# Design review: a minibinder for a Kosmotoga Rrf2 family regulator

This site asks a binder to cover a long, largely hydrophobic stretch of helices while accommodating the polar side chains and exposed backbone in and around it. Burying nonpolar surface is generally favorable, but burying a polar group without a partner has a cost. The target is a BadM/Rrf2 family transcriptional regulator from Kosmotoga, and the binder is a 63-residue minibinder that meets it with helices 1 and 3.

Target sequence: MLIQKTVRYALRILVKLSIENRALNSKEISLSENLDHGFTLKILYYLKKAGLVRAIRGRKGGYALAKNPEDITITKIFEAIPDVEERLIDCDTSCKFHKECYVKDFWELTNHIIGYTFSNVSIANIINNNFKEKIKFLEGEFHQ

Starting design: GEEEKKIMRLVLQSLREILDRGVKTPEEVREVVREVLEKNGVDSPYIFGITFNHAMAMFEIMQ

Nothing here has been assayed; all structures and effects on binding are a model's predictions. Each step mutates the working design, meaning the best so far, and is compared with it.

## Step 1: p.Lys5Arg + p.Met8Phe + p.Ala57Val

Against the starting design, the p.Lys5Arg + p.Met8Phe + p.Ala57Val variant is predicted to bind more weakly, and it is dropped. On binder helix 1, Lys5 rests on target Phe142, and Met8 lies against target Ile113, Tyr116 and Phe142. Binder Ala57, on helix 3, only grazes the target. The larger replacements may crowd the interface, but the variant cannot be placed reliably, and no single mutation can be blamed.

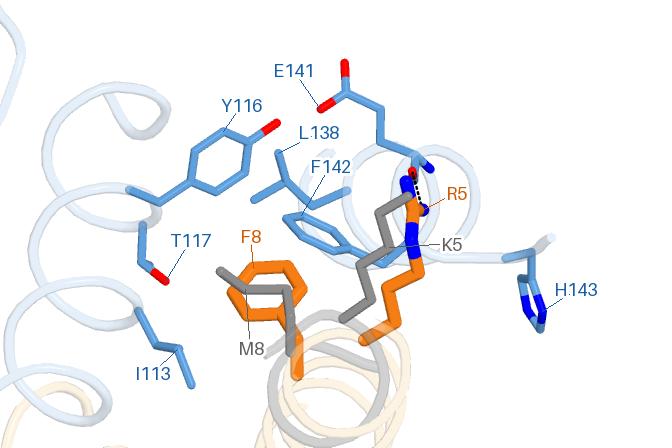
The p.Met8Phe + p.Lys5Arg mutations near target Ile113, Tyr116 and Phe142, with old side chains gray, new ones orange and target residues blue. Dashes in these pictures mark polar contacts in a single prediction; the text follows the consensus of the predictions, so the two can differ.

## Step 2: p.Asn53Asp

The binder receives p.Asn53Asp, and predicted binding declines. Asn53, on binder helix 3, sits against target Trp107. Aspartate has nearly the same shape, so the likely cost is a negative charge beside an aromatic ring, although no dependable structure shows this. Asparagine stays.

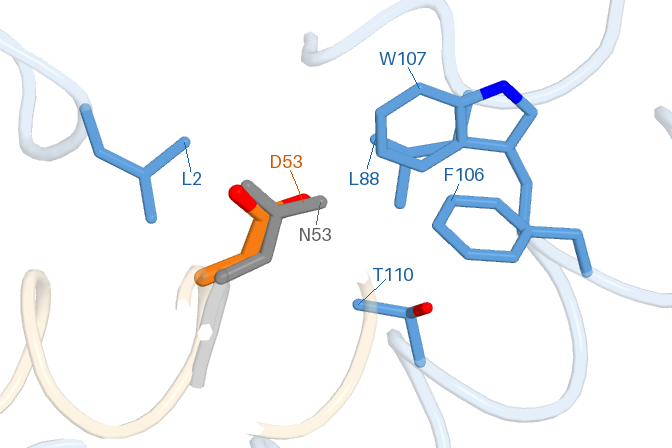
The p.Asn53Asp mutation near target Phe106, Trp107 and Thr110.

## Step 3: p.Ile7Trp

For p.Ile7Trp, the computed verdict is destabilizing for binding. Ile7, on binder helix 1, makes an aliphatic contact with target Ile113. The variant's binding mode is unresolved, but a rigid indole may be too bulky here. The working design keeps isoleucine.

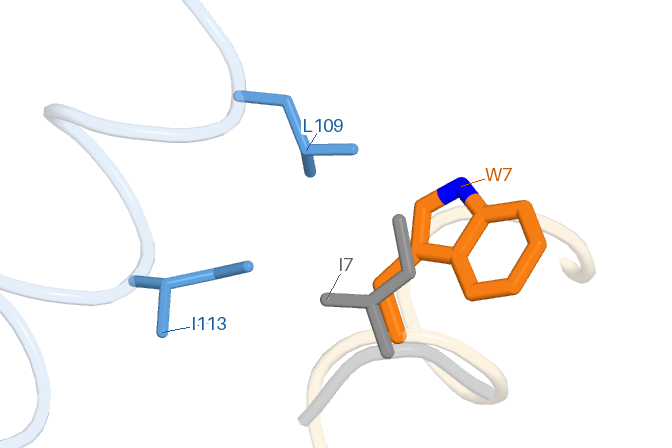
The p.Ile7Trp mutation beside target Leu109 and Ile113.

## Step 4: p.Met62Leu

Compared with the working design, the p.Met62Leu variant is predicted to bind more tightly. At the end of binder helix 3, methionine touches target Phe131; leucine keeps that contact and adds target Ile126. Its branched shape probably fits this hydrophobic patch better. Next door, binder Ile61 trades target Ile3 for Val7. The mutation is carried forward.

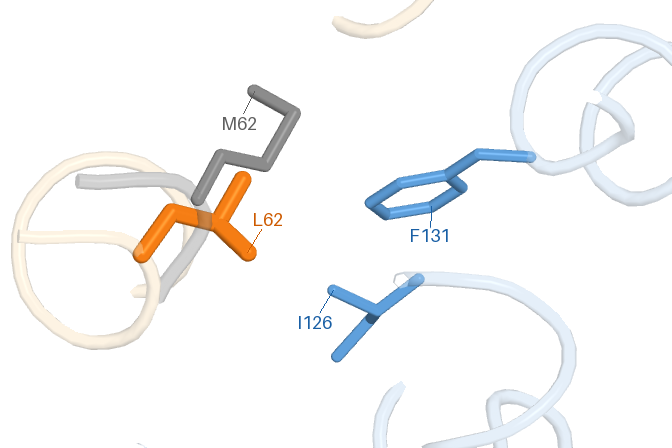
The p.Met62Leu mutation with target Ile126 and Phe131.

## Step 5: p.Leu62Pro

The change p.Leu62Pro brings a large decline in predicted binding. The leucine it replaces lies against target Ile126 and Phe131, and no credible complex emerges with proline. Proline has less reach and lacks the backbone NH that a helix uses, so it may both forfeit the packing and distort the end of helix 3. Leucine is retained.

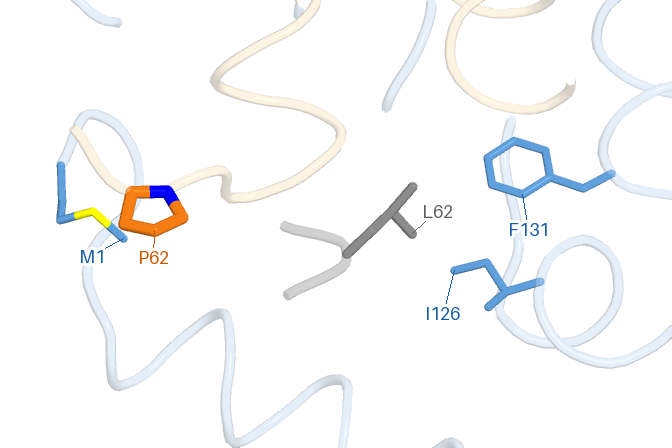
The p.Leu62Pro variant laid onto the earlier pose, near target Met1, Ile126 and Phe131.

## Step 6: p.Met58Gln

The p.Met58Gln mutation is modelled as strongly destabilizing for binding and is discarded. Met58, on binder helix 3, nestles among target Ile74, Phe118 and Phe131. Glutamine is similar in length, but its amide would shed water to enter a pocket of nonpolar side chains. That explanation is an inference, since the variant's placement is uncertain.

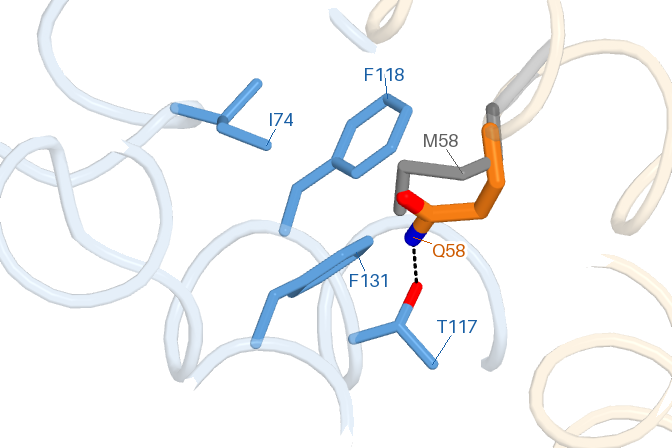
The p.Met58Gln mutation among target Ile74, Thr117, Phe118 and Phe131.

## Step 7: p.Ile61Met

The p.Ile61Met variant is expected to bind more tightly than the working design. Ile61, on binder helix 3, contacts target Val7, Ile74 and Phe118. Methionine gives up target Ile74, keeps the others and reaches target Ile3, Leu11 and Phe78. A longer, flexible side chain appears to follow this pocket better while remaining nonpolar. Met61 joins the working design.

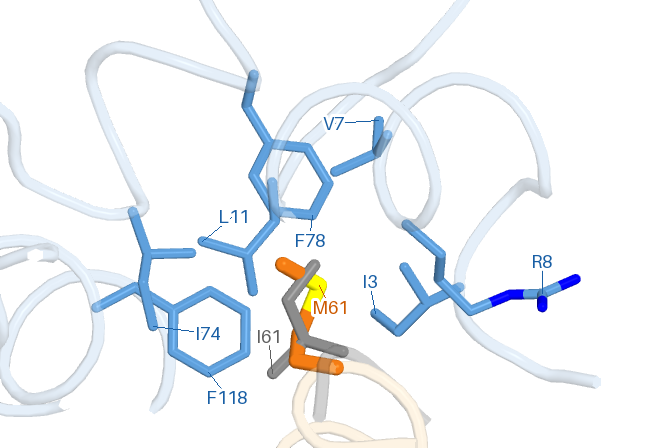
The p.Ile61Met mutation among target Ile3, Val7, Leu11, Ile74, Phe78 and Phe118.

## Step 8: p.Lys5Arg + p.Met8Glu + p.Glu60Ile

With p.Lys5Arg + p.Met8Glu + p.Glu60Ile, predicted binding falls sharply, and none is kept. Glu60, on binder helix 3, lies along target Met1, Leu2 and Ile3 and hydrogen-bonds to the backbone of the latter two, which an isoleucine side chain cannot do. Binder Glu8 would bring charge into the hydrophobic seat of Met8, while Arg5 preserves the charge beside target Phe142. With no trustworthy structure, their contributions cannot be separated.

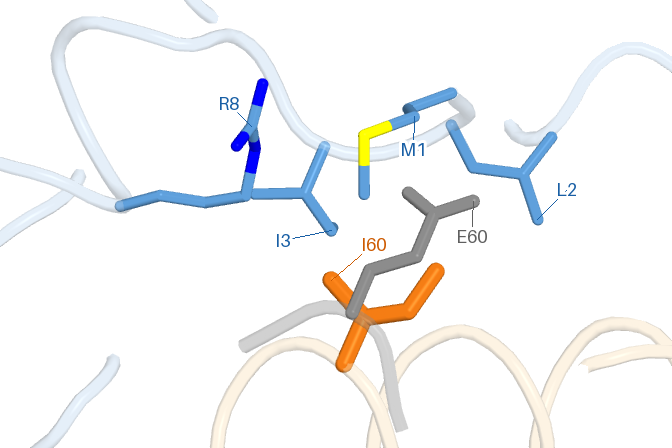
The p.Glu60Ile mutation laid onto the earlier pose, near target Met1, Leu2, Ile3 and Arg8.

## Step 9: p.Leu12Phe

The computed verdict on p.Leu12Phe is stabilizing for binding. Leu12, on binder helix 1, meets target Ile135, Leu138, Glu139 and Phe142. Phenylalanine holds these and extends to target Tyr116 and Thr117, suggesting that leucine leaves room for a ring.

Elsewhere, binder Leu19 gains target Ile135, binder Ala57 gains target Ile114, and binder Met58 exchanges target Ile74 for Thr117. Binder Lys5 and Met61 lose target Phe142 and Phe78, respectively. The mutation is carried forward.

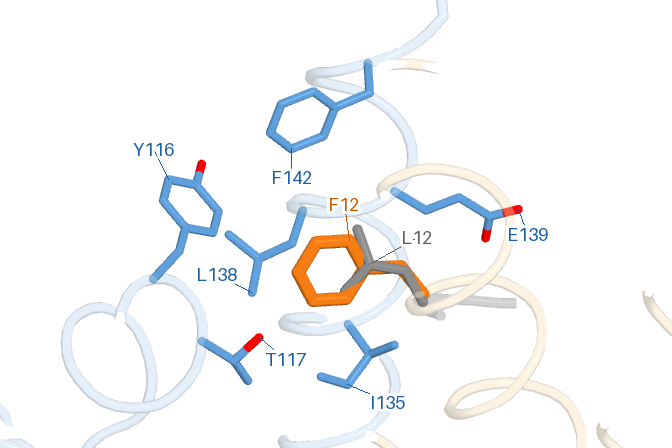
The p.Leu12Phe mutation among target Tyr116, Thr117, Ile135, Leu138 and Phe142.

## Step 10: p.Phe12Lys + p.Gln13Asn + p.Ile50Phe

Relative to the working design, p.Phe12Lys + p.Gln13Asn + p.Ile50Phe is predicted to bind far more weakly and is set aside. Lysine would put a charge in the mostly nonpolar pocket that binder Phe12 fills. Binder Ile50 sits on target Phe106 and Leu109, where a ring might be crowded, while binder Gln13 only brushes target Glu139. Buried charge is a plausible cause, but the mutations come together and yield no reliable arrangement.

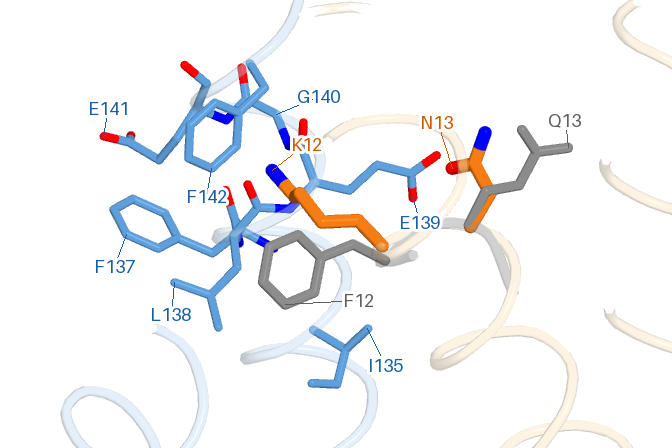
The p.Phe12Lys + p.Gln13Asn mutations laid onto the earlier pose, near target Ile135, Leu138, Glu139 and Phe142.

## Step 11: p.Phe12Tyr + p.Gln13His + p.His54Ser

The binder takes p.Phe12Tyr + p.Gln13His + p.His54Ser, and predicted binding improves. Beforehand, His54 on binder helix 3 touches target Ile113, Ile114 and Thr117 and hydrogen-bonds to that threonine. The smaller serine retains only target Ile113. Binder Tyr12 now supplies the hydrogen bond to target Thr117 and keeps the ring's contacts except target Tyr116. Binder His13, like glutamine, hardly engages target Glu139.

Binder Glu4, Lys5 and Met58 also pick up target His112, Phe142 and Ile74, respectively, while binder Leu19 and Met58 lose target Ile135 and Thr117. Serine may make room for the tyrosine hydroxyl, but no variant isolates any one mutation. All three enter the working design.

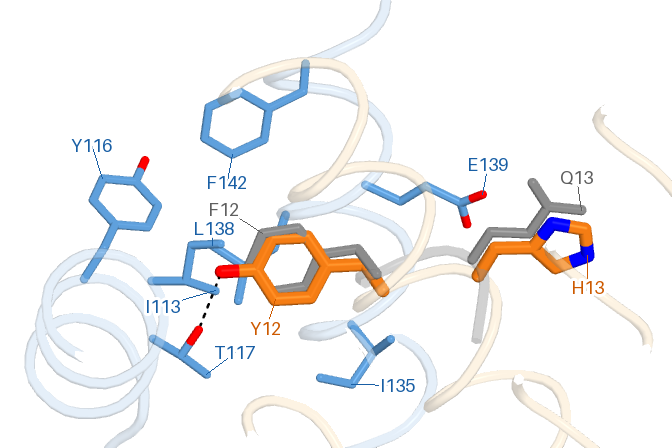
The p.Phe12Tyr + p.Gln13His mutations near target Thr117, Ile135, Glu139 and Phe142.

## Step 12: p.Glu60Tyr

By prediction, p.Glu60Tyr is strongly destabilizing for binding. Binder Glu60 hydrogen-bonds to the backbone of target Leu2 and Ile3, and a carboxylate suits the free NH groups of such a loop. The tyrosine variant finds no well-defined position. Its ring probably cannot reproduce those bonds, a reading that also fits isoleucine in step 8. Glutamate stays.

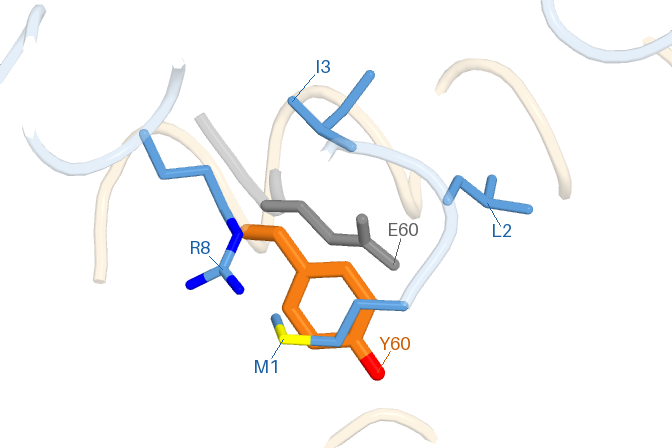
The p.Glu60Tyr variant laid onto the earlier pose, beside target Met1, Leu2, Ile3 and Arg8.

## Step 13: p.Asn53Gly

Against the working design, p.Asn53Gly is predicted to bind much more weakly and is dropped. Glycine loses the contact with target Trp107 and only skims target Leu2, Thr110 and Ile114. Binder Glu4, Ile7 and Met61 also part from target His112, Ile113 and Ile3, respectively. Lost packing and a more flexible helix 3 may both contribute. Together with step 2, this suggests a need for an uncharged side chain here.

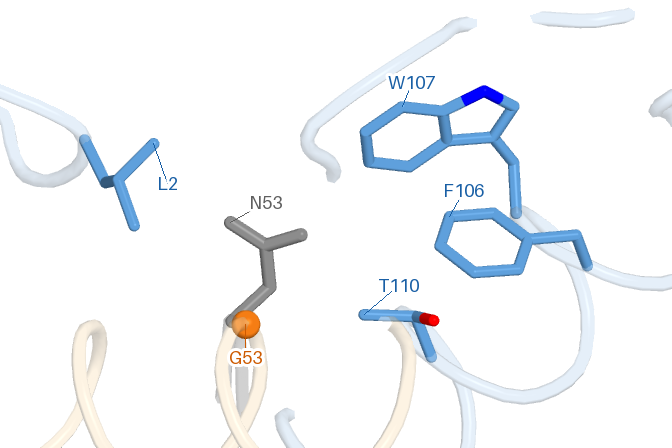
The p.Asn53Gly mutation near target Leu2, Phe106, Trp107 and Thr110.

## Step 14: p.Glu4Asn + p.Tyr12Leu + p.Asp20Glu

Introducing p.Glu4Asn + p.Tyr12Leu + p.Asp20Glu lowers predicted binding, so the working design stands. All three lie on binder helix 1. Asn4 keeps target Leu109 but loses glutamate's packing and hydrogen bond with target His112. Leu12 stays in its pocket without reaching target Thr117, and Glu20 fails to keep aspartate's salt bridge to target Lys132. Binder Ile7 and Ile50 also lose target Ile113 and Thr110. Any of these losses could matter.

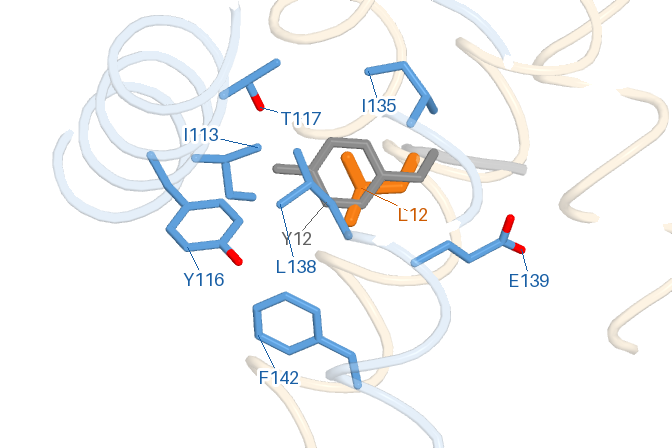
The p.Tyr12Leu mutation among target Thr117, Ile135, Leu138 and Phe142.

## Step 15: p.Leu19Trp + p.Ser54Ala + p.Met61Gln

The modelled effect of p.Leu19Trp + p.Ser54Ala + p.Met61Gln is strongly destabilizing for binding, and none is adopted. Binder Leu19 lies against target Phe131 and Lys132, whereas tryptophan makes no lasting contact. Binder Ala54 leaves target Ile113, and binder Gln61 abandons target Ile3, Val7, Leu11 and Phe118 for a faint touch on target Gln4. The whole binder shifts, and its Glu60 loses target Met1 and the bond to target Leu2. A polar amide in methionine's pocket could be responsible, but so could the bulky tryptophan.

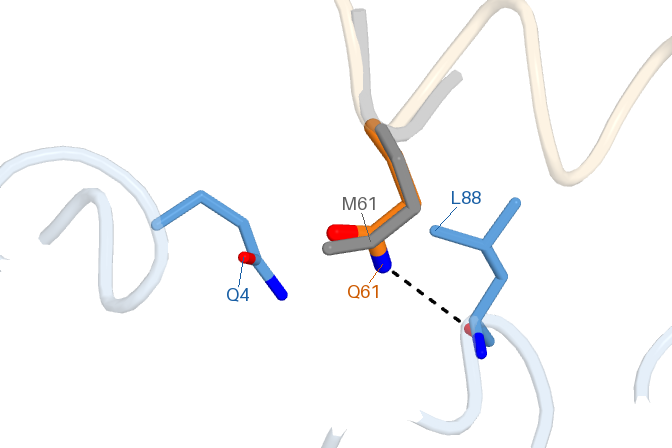
The p.Met61Gln mutation near target Gln4 and Leu88, with the old binder laid onto the new pose.

## Step 16: p.Arg16Lys

The p.Arg16Lys variant is expected to bind far more weakly than the working design. Arg16, on binder helix 1, lies across target Ile135 and Lys136 and forms a salt bridge with target Glu139. Lysine has the same charge yet holds no consistent contact, so arginine's reach and flat guanidinium group probably matter. Arginine is kept.

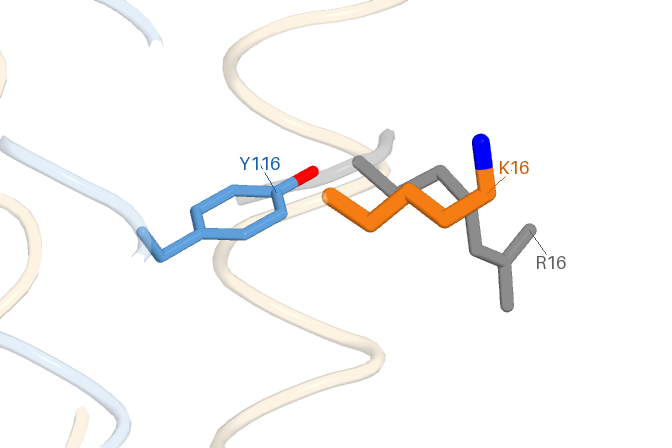
The p.Arg16Lys mutation with target Tyr116, the old binder laid onto the new pose.

## Step 17: p.Gln63Asp

The binder is changed by p.Gln63Asp, and predicted binding declines. At the binder's C-terminus, both residues make only marginal contact with target Arg12, and aspartate forms no salt bridge. Binder Met58 gains target Thr117 while losing target Ile74 and Val121, but the local contacts do not explain the result. Glutamine remains.

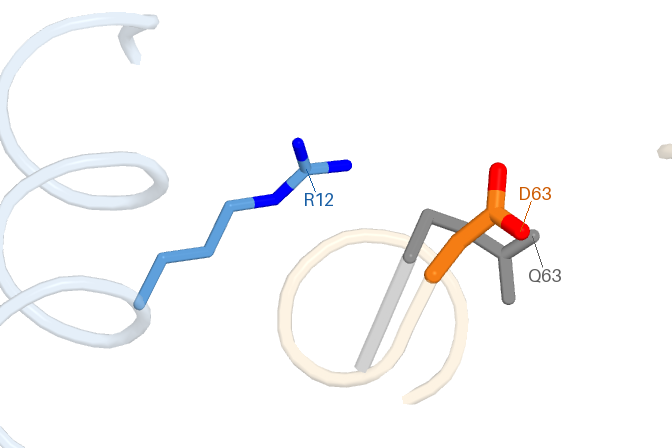
The p.Gln63Asp mutation beside target Arg12.

## The resulting design

The best design is the one from step 11, predicted to bind far better than the start, with a confidently modelled interface. It carries p.Leu12Tyr + p.Gln13His + p.His54Ser + p.Ile61Met + p.Met62Leu.

Final design: GEEEKKIMRLVYHSLREILDRGVKTPEEVREVVREVLEKNGVDSPYIFGITFNSAMAMFEMLQ

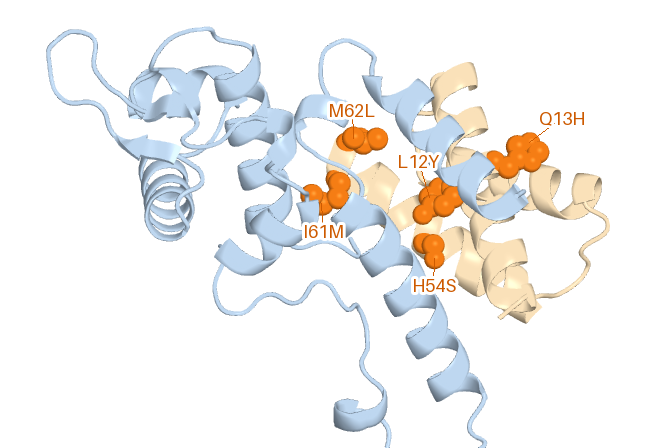
The whole final complex, with the target pale blue, the binder pale orange and side chains that differ from the start as orange spheres.

## What this target wants

On binder helix 3, the predictions favor a nonpolar cluster: Met58 among target Ile74, Phe118 and Phe131, Met61 reaching target Val7 and Leu11, and Leu62 against target Ile126 and Phe131. They also favor binder Glu60 for the target's N-terminal backbone and a neutral binder Asn53 against target Trp107.

On binder helix 1, they favor an aromatic ring at position 12 and arginine at 16, paired with target Glu139. Tyrosine at 12 can hydrogen-bond to target Thr117, though it is tested only alongside binder His13 and Ser54. Support for binder Glu4, Met8, Leu19, Asp20 and Ile50 is less direct, resting on contacts and combined mutations.

The predictions argue against polar or charged groups in the hydrophobic pockets, tryptophan at binder position 7, glycine at 53, proline at 62 and aspartate at 63. They also caution against assuming that similar residues are interchangeable: neither lysine at 16 nor aspartate at 53 stands in for the residue it resembles.